The starting design is a 64-residue minibinder, two helices joined by a long loop, set against a DUF3445 domain-containing protein from Bacillales. All structures and binding effects described here come from computation, and none has been measured.

Target sequence: MKWIDNLESFPYPFKGSTYRYSNNSIPMKTPLCVEVTPDYKEEMQLKRTLLNHHAERCYQSLPHTITGQWEIVELVIDHLAAQYPDQFSVEKNGSKWTFNNKILEEKQEFTFGGESTLPEEPLAFISRHVQEDLILMMQRDGDLYLDAGQLCFPANWSLAFNLGMKFKSIHHPIPGFKEEGLDDRILQFLMRLEVGNPWERKNWSLMAGDRLDTSLETFDQWGKLRKQVTKENAGELVHIRVEVQKLFRLPRTNSILFTIHTHLLSLENLVSNREWLKQFHDILSELPPHITDYKGISLYKNEVLKYLSEQLESGKVV

Starting binder: MSKEKKLAKAKTHLKILISFAEMYDDNNGKNFGFSFDGDTNSKETLEKLYKQADKALKDYLEDD

In silico complex, binder last:
């Protein structure tokens, strides 16, 4: 599957030439939990194929999450209809809703809160209308738990493994800060998240190939590419992968909606921006070994650096 | 849960276990992040994955 490479719309994550140790969450100016891109139809075709044929790995929920799932349906539909009125609409007659996805030419009538009035669980239903992966975190026992989710486009993780687990184990790219309580600060930040004050962050990685579905379950389909990276093929084969992650407090269940929108950009397109080339080369050069291991790029980091160095040299010589 | 769903779950957990073990070996036994829960102790994660796969397989084999 080929994706649209668009430098102007790519959520480039770096602000300088030094790797920064931070949570990098910022308050959202426009509190929109989901976004529509030019890839919408193609990504939805892939996502629906995954949900239809691989439901066990792509969708899971615990029984206590149904009310929170309905809150997600309400939030997502309201945001889509408000932001994209030419592409989505909703008609609400009391509890009877008619949701119109004009892009896919689909209408769904349902009773809000009436689970049997949808073709599937509320979260599974709405996931078929958005590009993002959708995670419901429930607050219980002084922690946040991943208690329901739709995950079609993970970066080398698994919904099936993580269902019902604590979110408190927040990975951190800065070894040495973690044991000193930074994970507690991130949990405290999440626990203080207020309704109407959503936050976003960008999480970056590298990947070999252009596959959106890099789940653990599909490792045999993408894992070998990491060993095939050379400086000669890195431009086409390696992509920077950026997750735009958004966090919304849900008022009725006091749960958190976590949305993940994955974006890919090939290195050959990244290097066409000479400022980005310089910044990324410098950041990658100075990554501590533990961060390199943590990000899972140790197998091909040196070949990527050779590629980037050559791109810097060729631009300067001419 | 139907027998067919129990089998699908067991297959999923077995695939996760195998994939993680291969990634662990590819990373020369060094800890690596996988995205959501941030556990950086990959050996402990491998043990948890084994327990999950074992349970899923036993649930399938015991059949309702």
């Amino acid at each position: 599957m080929k994706w649209i490479d668009n430098l102007e719309s790519f959520p480039y994550p770096f602000k300088g030439s030094t790797y920064r140790y931070s949570n990098n969450s910022i308050p959202m100016k426009t509190p929109l939990c989901v976004e529509v891109t030019p890839d919408y139809k193609e990504e939805m075709q892939l996502k629906r194929t995954l949900l239809n044929h691989h439901a066990e790995r792509c969708y899971q929920s615990l029984p206590h999450t149904i009310t929170g799932q309905w809150e997600i349906v309400e939030l997502v539909i309201d945001h889509l209809a408000a932001q994209y009125p030419d592409q989505f609409s909703v008609e609400k007659n009391g509890s009877k809703w008619t949701f119109n996805n004009k892009i896919l030419e689909e209408k769904q009538e349902f009773t809000f809160g009436g689970e049997s009035t949808l073709p599937e669980e509320p979260l599974a239903f709405i996931s078929r209308h958005v590009q993002e992966d959708l995670i419901l975190m429930m607050q219980r026992d002084g922690d946040l738990y991943l208690d329901a989710g739709q995950l079609c486009f993970p970066a080398n993780w698994s919904l099936a493994f993580n269902l019902g687990m604590k979110f408190k184990s927040i990975h951190h790219p800065i070894p040495g800060f973690k044991e000193e309580g930074l994970d507690d600060r991130i949990l405290q930040f999440l626990m203080r998240l207020e309704v109407g004050n959503p936050w976003e962050r960008k999480n970056w990685s590298l990947m070999a190939g252009d596959r959106l579905d890099t789940s653990l379950e599909t490792f045999d389909q993408w894992g070998k590419l990491r060993k095939q990276v050379t400086k000669e093929n890195a431009g086409e084969l390696v992509h920077i992968r950026v997750e735009v992650q958004k966090l919304f407090r849900l008022p009725r269940t006091n749960s958190i909606l976590f949305t993940i929108h994955t974006h890919l950009l090939s290195l050959e397109n990244l290097v066409s921006n000479r400022e980005w080339l310089k910044q990324f080369h410098d950041i990658l050069s100075e990554l501590p070994p533990h961060i390199t291991d943590y990000k899972g790029i140790s197998l091909y980091k040196n070949e990527v650096l050779k590629y980037l160095s050559e791109q810097l040299e060729s631009g300067k010589v001419v | 849960m139907s027998k067919e769903k129990k089998l699908a779950k067991a297959k999923t957990h077995l695939k996760i276990l195998i994939s993680f073990a291969e990634m662990y070996d590819d990373n020369n036994g060094k800890n690596f992040g996988f995205s959501f829960d941030g556990d950086t102790n990959s050996k402990e994660t491998l043990e948890k994955l084994y327990k999950q796969a074992d349970k899923a397989l036993k649930d399938y084999l015991e059949d309702d």

The binder's first helix lies along the target's Leu216, Glu217 and Phe219, with its Asp26 forming salt bridges to Arg226 and Lys227. Its loop reaches Trp157, Phe167 and Tyr294, and its second helix rests on Phe161. Residues numbered above 64 belong to the target; the rest are the binder's unless stated. Each variant is compared with the baseline, the best design so far.

What happens with leucine in place of Lys15, phenylalanine in place of Ser19 and histidine in place of Asp37? Lys15 grazes Glu217, Ser19 hydrogen-bonds to the Leu216 backbone, and Asp37 brushes the stretch around Phe161.

Result: The variant is predicted to impair binding. Leu15 packs against Glu217 and His37 against Phe161 and Met165, but the binder shifts. Phe19 cannot make serine's hydrogen bond, which may contribute.

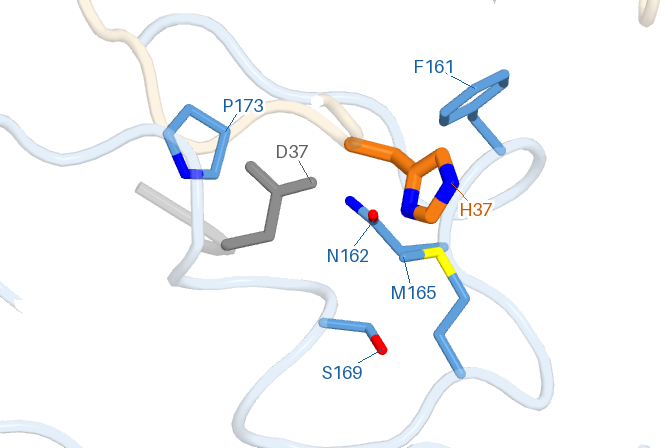
Histidine in place of Asp37 near target Phe161 and Met165, with the old binder overlaid on the new pose (old side chain gray, new orange, target blue). Only one of the repeated predictions is pictured each time, with dashes for its possible hydrogen bonds; a bond that most other predictions lack is treated as absent in the text.

How about leucine in place of Phe34, which contacts Trp157 and Phe161, and serine in place of Thr45, which also meets Phe161?

Result: Predicted binding is essentially unchanged, and the baseline stays. Leu34 finds Leu216 while Ser45 only skims Phe161, suggesting that neither original side chain is indispensable.

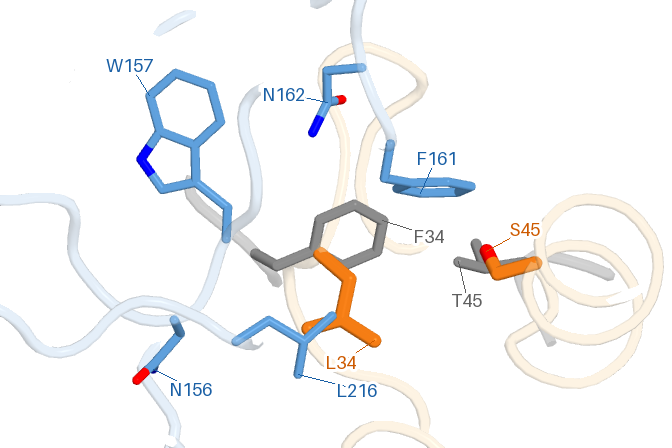
Leucine in place of Phe34 and serine in place of Thr45, with target Trp157, Phe161 and Leu216.

What if aspartate goes in place of Phe34, against Trp157 and Phe161, and serine in place of Gly38, whose backbone bonds to that of Ser169?

Result: The pair is predicted to improve binding and becomes the baseline. Asp34 hydrogen-bonds to Tyr294, Ser38 packs against Ser169, and Lys15 gains a salt bridge to Asp220. These polar contacts may outweigh the lost aromatic packing, though neither change can be credited alone.

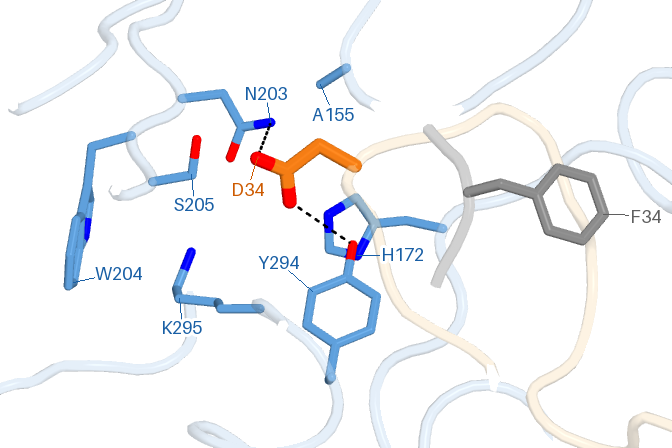
Aspartate in place of Phe34 near target Tyr294 and Lys295, with the old binder overlaid.

What does tyrosine do in place of Ile16, which sits against Ser158 and Glu217?

Result: This single change is predicted to impair binding greatly. Tyr16 adds contacts with Trp157 and Leu216, but His13 leaves Ala160 and Gln52 loses its hydrogen bond to the Phe161 backbone. The larger ring probably disturbs the seating of both helices.

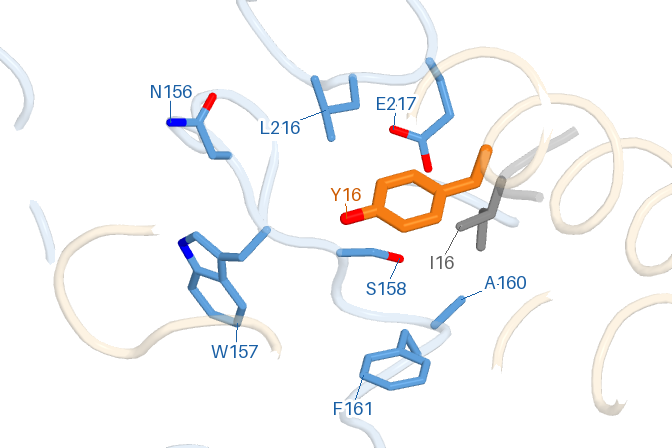
Tyrosine in place of Ile16, with target Trp157, Ser158, Leu216 and Glu217.

And isoleucine in place of Phe32? This loop residue makes a backbone hydrogen bond to Asn156 and contacts Phe219, Trp222, Arg226 and the stretch from Tyr294 to Gly296.

Result: Binding is predicted to improve, and Ile32 is carried forward. It only grazes Asp293 and Tyr294, while Asp26 now packs against Arg226. The ring may have crowded that spot, but the contacts offer no firm explanation.

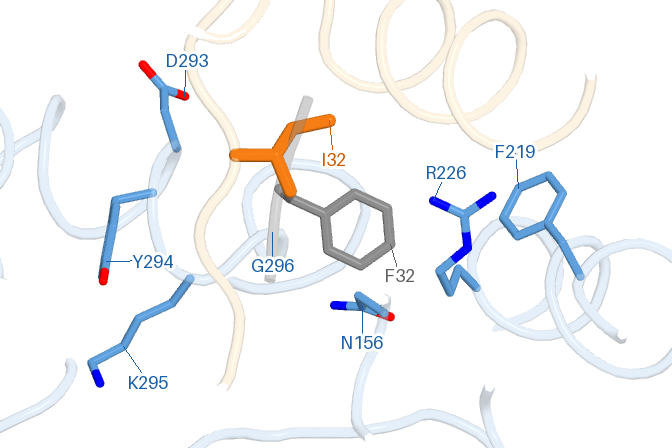
Isoleucine in place of Phe32, with target Asn156, Phe219, Arg226 and Tyr294.

What follows from histidine in place of Phe20, which leans on Leu216?

Result: The model predicts that it sharply impairs binding. His20 holds no lasting target contact, and Lys15 loses its hydrogen bond to the Glu217 backbone. A smaller, more polar ring is probably a poor partner for the greasy leucine.

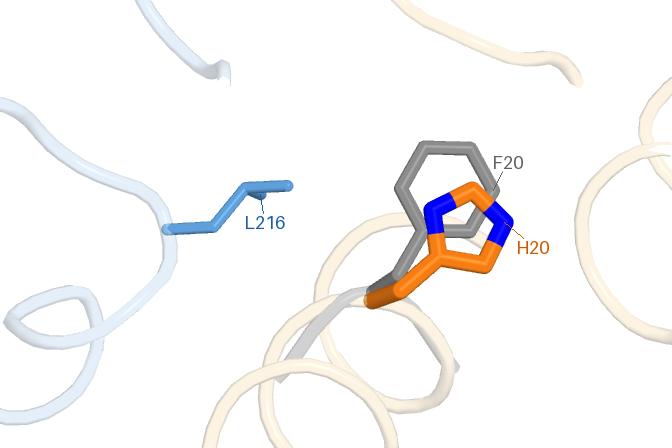
Histidine in place of Phe20, with target Leu216.

How does the binder fare with glutamine in place of Asp26, salt-bridged to Arg226 and Lys227, and tyrosine in place of Asp37, which has no persistent contact?

Result: Predicted binding holds about level, so neither is kept. Gln26 hydrogen-bonds to Arg226 and the Gly223 backbone. Tyr37 nestles against Met137, Leu146, Trp157 and Phe167, while Phe36 leaves Trp157. The gains may simply offset the lost salt bridges and packing.

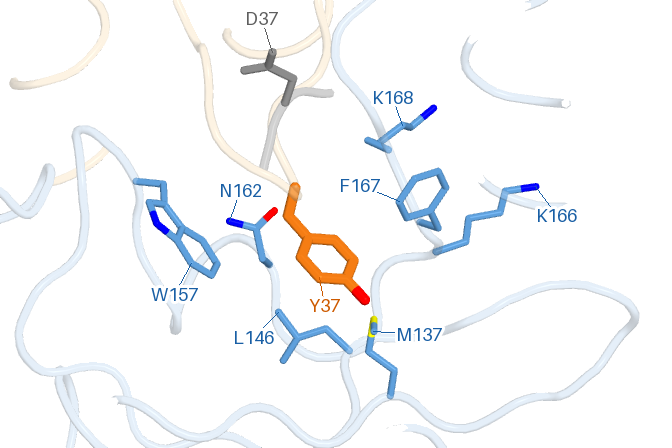
Tyrosine in place of Asp37 near target Met137, Leu146, Trp157 and Phe167, with the old binder overlaid.

What about aspartate in place of Asn31, proline in place of Phe36 and histidine in place of Asp39? Asn31 brushes Asp293 and Tyr294, Asp39 touches Lys168, and Phe36 sits among Leu146, Trp157, Phe167, Ile170 and Phe258.

Result: Together they are predicted to impair binding. The binder shifts, and none of the new residues keeps a stable contact. This combination seems to give up the loop's hydrophobic anchor with little in return.

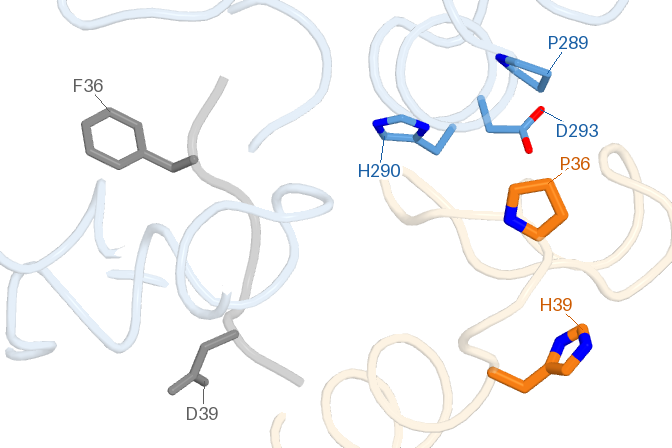
Proline in place of Phe36 and histidine in place of Asp39, with target Pro289, His290 and Asp293 and the old binder overlaid.

What if aspartate in place of Asn31 and histidine in place of Asp39 come instead with glutamine in place of Glu22, which rests on Phe219?

Result: No appreciable difference in binding is predicted, and the baseline stands. Gln22 stays on Phe219, Asp31 still brushes Asp293 and Tyr294, and His39 hydrogen-bonds to the Asn156 backbone. The comparison suggests that proline contributed to the previous setback, at least in that company.

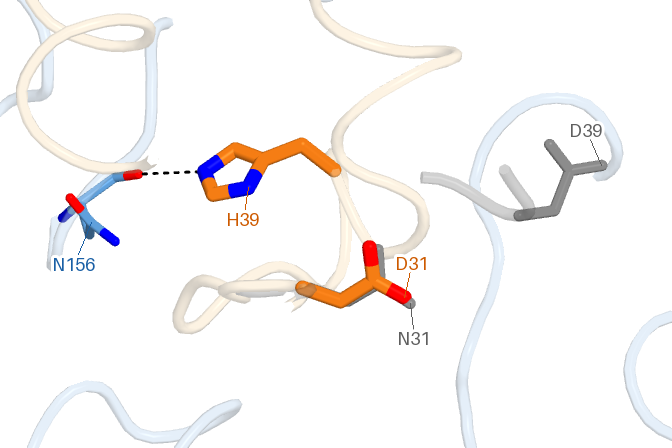
Histidine in place of Asp39 and aspartate in place of Asn31, with target Asn156 and the old binder overlaid.

What comes of leucine in place of Met23, serine in place of Asp34 and proline in place of Phe36? Met23 contacts Asn156, Leu216 and Phe219, Asp34 now rests on Trp157, and Phe36 fills its hydrophobic patch.

Result: This variant is predicted to improve binding, and all three changes enter the baseline. Leu23 holds Asn156 and Phe219, Ser34 skims Asn156 and Trp157, and Pro36 now packs against Trp157 and Phe167. Elsewhere Asn27 reaches Asp293, Ile32 reaches Gly296 and Lys48 reaches Met165. Proline restricts the backbone, so its value probably depends on the surrounding loop sequence.

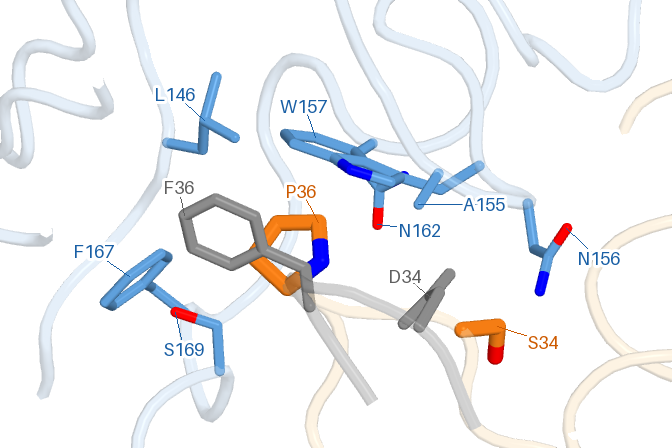
Proline in place of Phe36 and serine in place of Asp34, with target Asn156, Trp157 and Phe167.

What is the effect of tyrosine in place of Phe20, on Leu216, and methionine in place of Thr40, which grazes His171 and Tyr294?

Result: Predicted binding is much the same, and the baseline is retained. Met40 meets Phe161 and Met165. Tyr20 keeps the Leu216 contact that histidine lost, consistent with a preference for a six-membered aromatic ring.

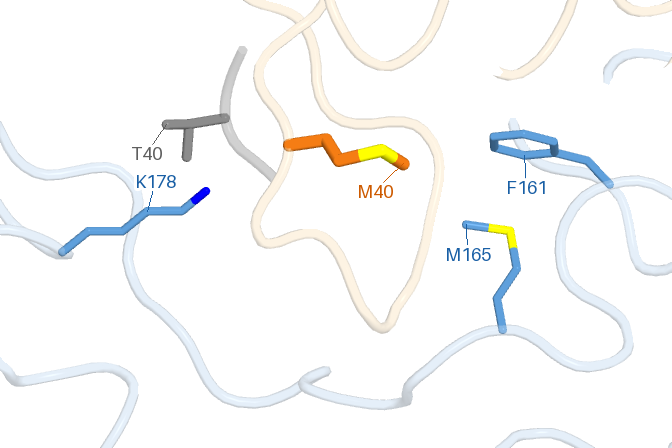
Methionine in place of Thr40 near target Phe161 and Met165, with the old binder overlaid.

How about lysine in place of His13, histidine in place of Glu22 and arginine in place of Leu23? His13 touches Ala160, Glu22 touches Phe219, and Leu23 meets both Asn156 and Phe219.

Result: The trio is predicted to impair binding severely. Lys13 bonds to the Ala160 backbone, His22 stays on Phe219 and Arg23 bonds to Asn156, but the binder shifts. Arg23 lies close to Arg226, so repulsion between positive charges may contribute.

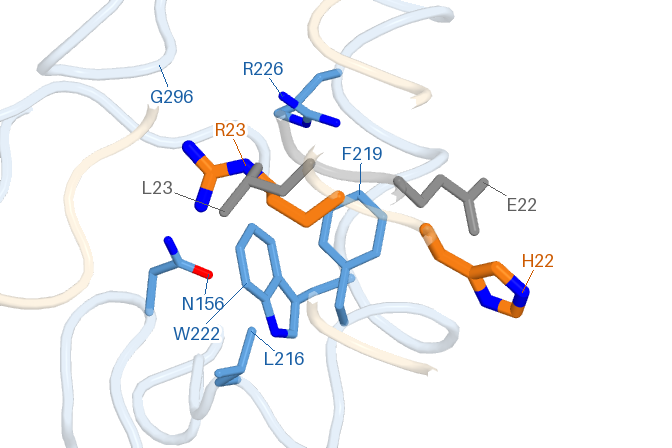
Arginine in place of Leu23 and histidine in place of Glu22, with target Asn156, Phe219 and Arg226.

What happens with glutamate in place of Ser19, histidine in place of Leu23 and isoleucine in place of Thr45? Ser19 bonds to the Leu216 backbone, Leu23 contacts Asn156 and Phe219, and Thr45 contacts Phe161.

Result: Binding is predicted to be heavily impaired, and no reliable placement emerges. Contacts therefore cannot explain the outcome, although glutamate, like the earlier phenylalanine, may be too large for serine's place.

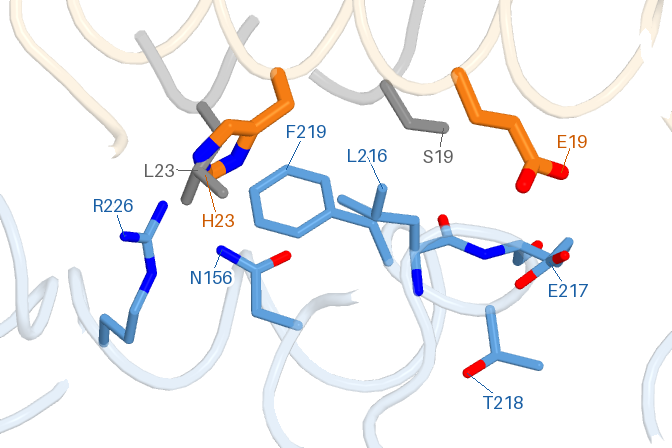
Glutamate in place of Ser19 and histidine in place of Leu23, with target Asn156, Leu216 and Phe219.

And valine in place of Leu23, on Asn156 and Phe219, with arginine in place of Ser35, whose backbone bonds to Trp157?

Result: A large impairment of binding is predicted. The binder moves, Val23 retains only Phe219, and Arg35 meets His172, losing the Trp157 bond. Valine's shorter reach, the rearranged loop or both could be responsible.

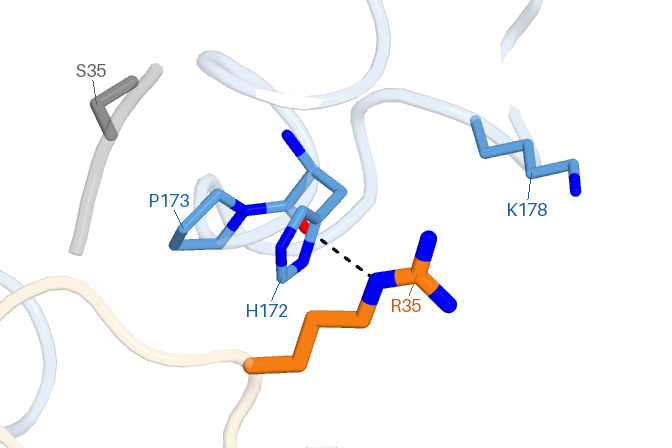
Arginine in place of Ser35 near target His172 and Pro173, with the old binder overlaid.

What about isoleucine in place of Thr12, methionine in place of Lys15 and glycine in place of Glu22? Thr12 grazes Glu217, Lys15 bonds to the Glu217 backbone and pairs with Asp220, and Glu22 rests on Phe219.

Result: These changes are predicted to impair binding greatly, leaving the binder's position uncertain. Methionine cannot form lysine's salt bridge and glycine tends to destabilize helices, but either explanation remains a guess.

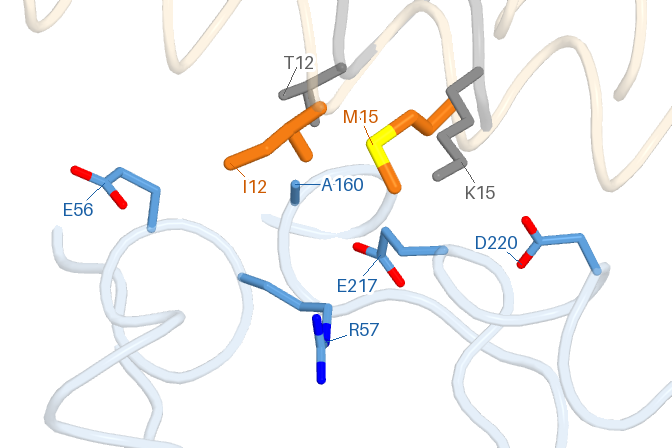
Isoleucine in place of Thr12 and methionine in place of Lys15, with target Glu56, Glu217 and Asp220.

What follows from glutamate in place of Asp26, aspartate in place of Glu44 and arginine in place of Leu49? Asp26 pairs with Arg226 and Lys227, Glu44 has no lasting contact, and Leu49 lies on Phe161.

Result: The combination is predicted to impair binding badly, with no dependable bound arrangement. The changes cannot be separated, though putting a charge where leucine covers Phe161 is a plausible liability.

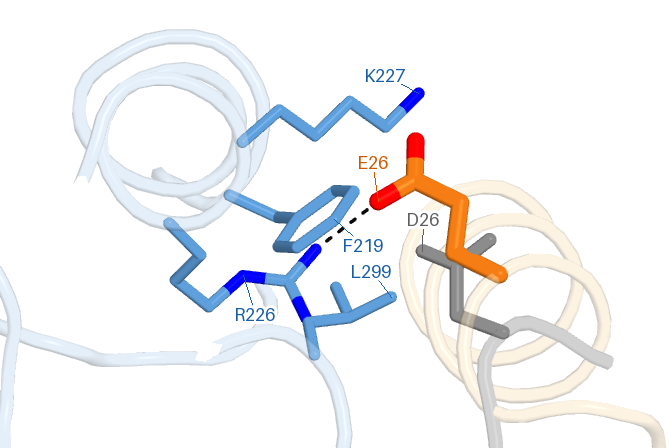
Glutamate in place of Asp26, with target Phe219, Arg226 and Lys227.

The best design overall is the baseline carrying Leu23, Ile32, Ser34, Pro36 and Ser38. It is predicted to bind far better than the starting design, with a confidently modelled interface.

Final binder: MSKEKKLAKAKTHLKILISFAELYDDNNGKNIGSSPDSDTNSKETLEKLYKQADKALKDYLEDD

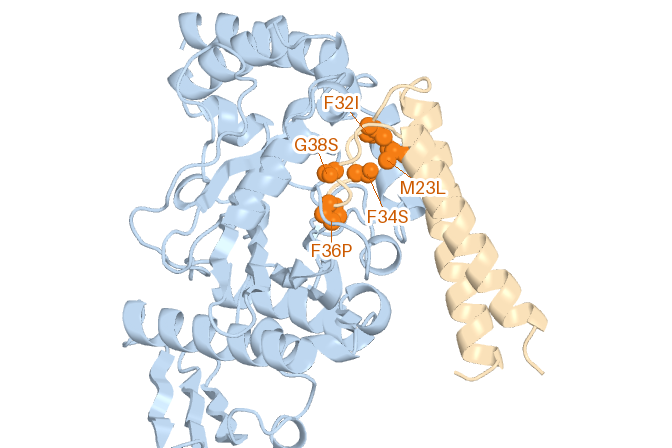
The whole final complex, target pale blue and binder pale orange, with side chains that differ from the start as orange spheres.

For this target, the predictions favor a first helix fitted closely to Leu216, Glu217 and Phe219. The clearest preferences are isoleucine over tyrosine at binder position 16, and phenylalanine over histidine at 20, where tyrosine also appears tolerated. Grouped changes give weaker support to a small hydrogen-bonding serine at 19, leucine at 23 and lysine at 15 facing Asp220. Aspartate at 26 complements Arg226 and Lys227, although a variant with glutamine holds level.

In the loop, the predictions favor isoleucine over phenylalanine at 32, small polar residues at 34 and 38, and proline at 36 against Trp157 and Phe167 when accompanied by Leu23 and Ser34. The second helix covers Phe161 with Thr45, Lys48, Leu49 and Gln52. The modelled results argue against extra bulk at 16 or 19, positive charge beside Arg226, and assuming that a side chain is better just because it touches more of the target.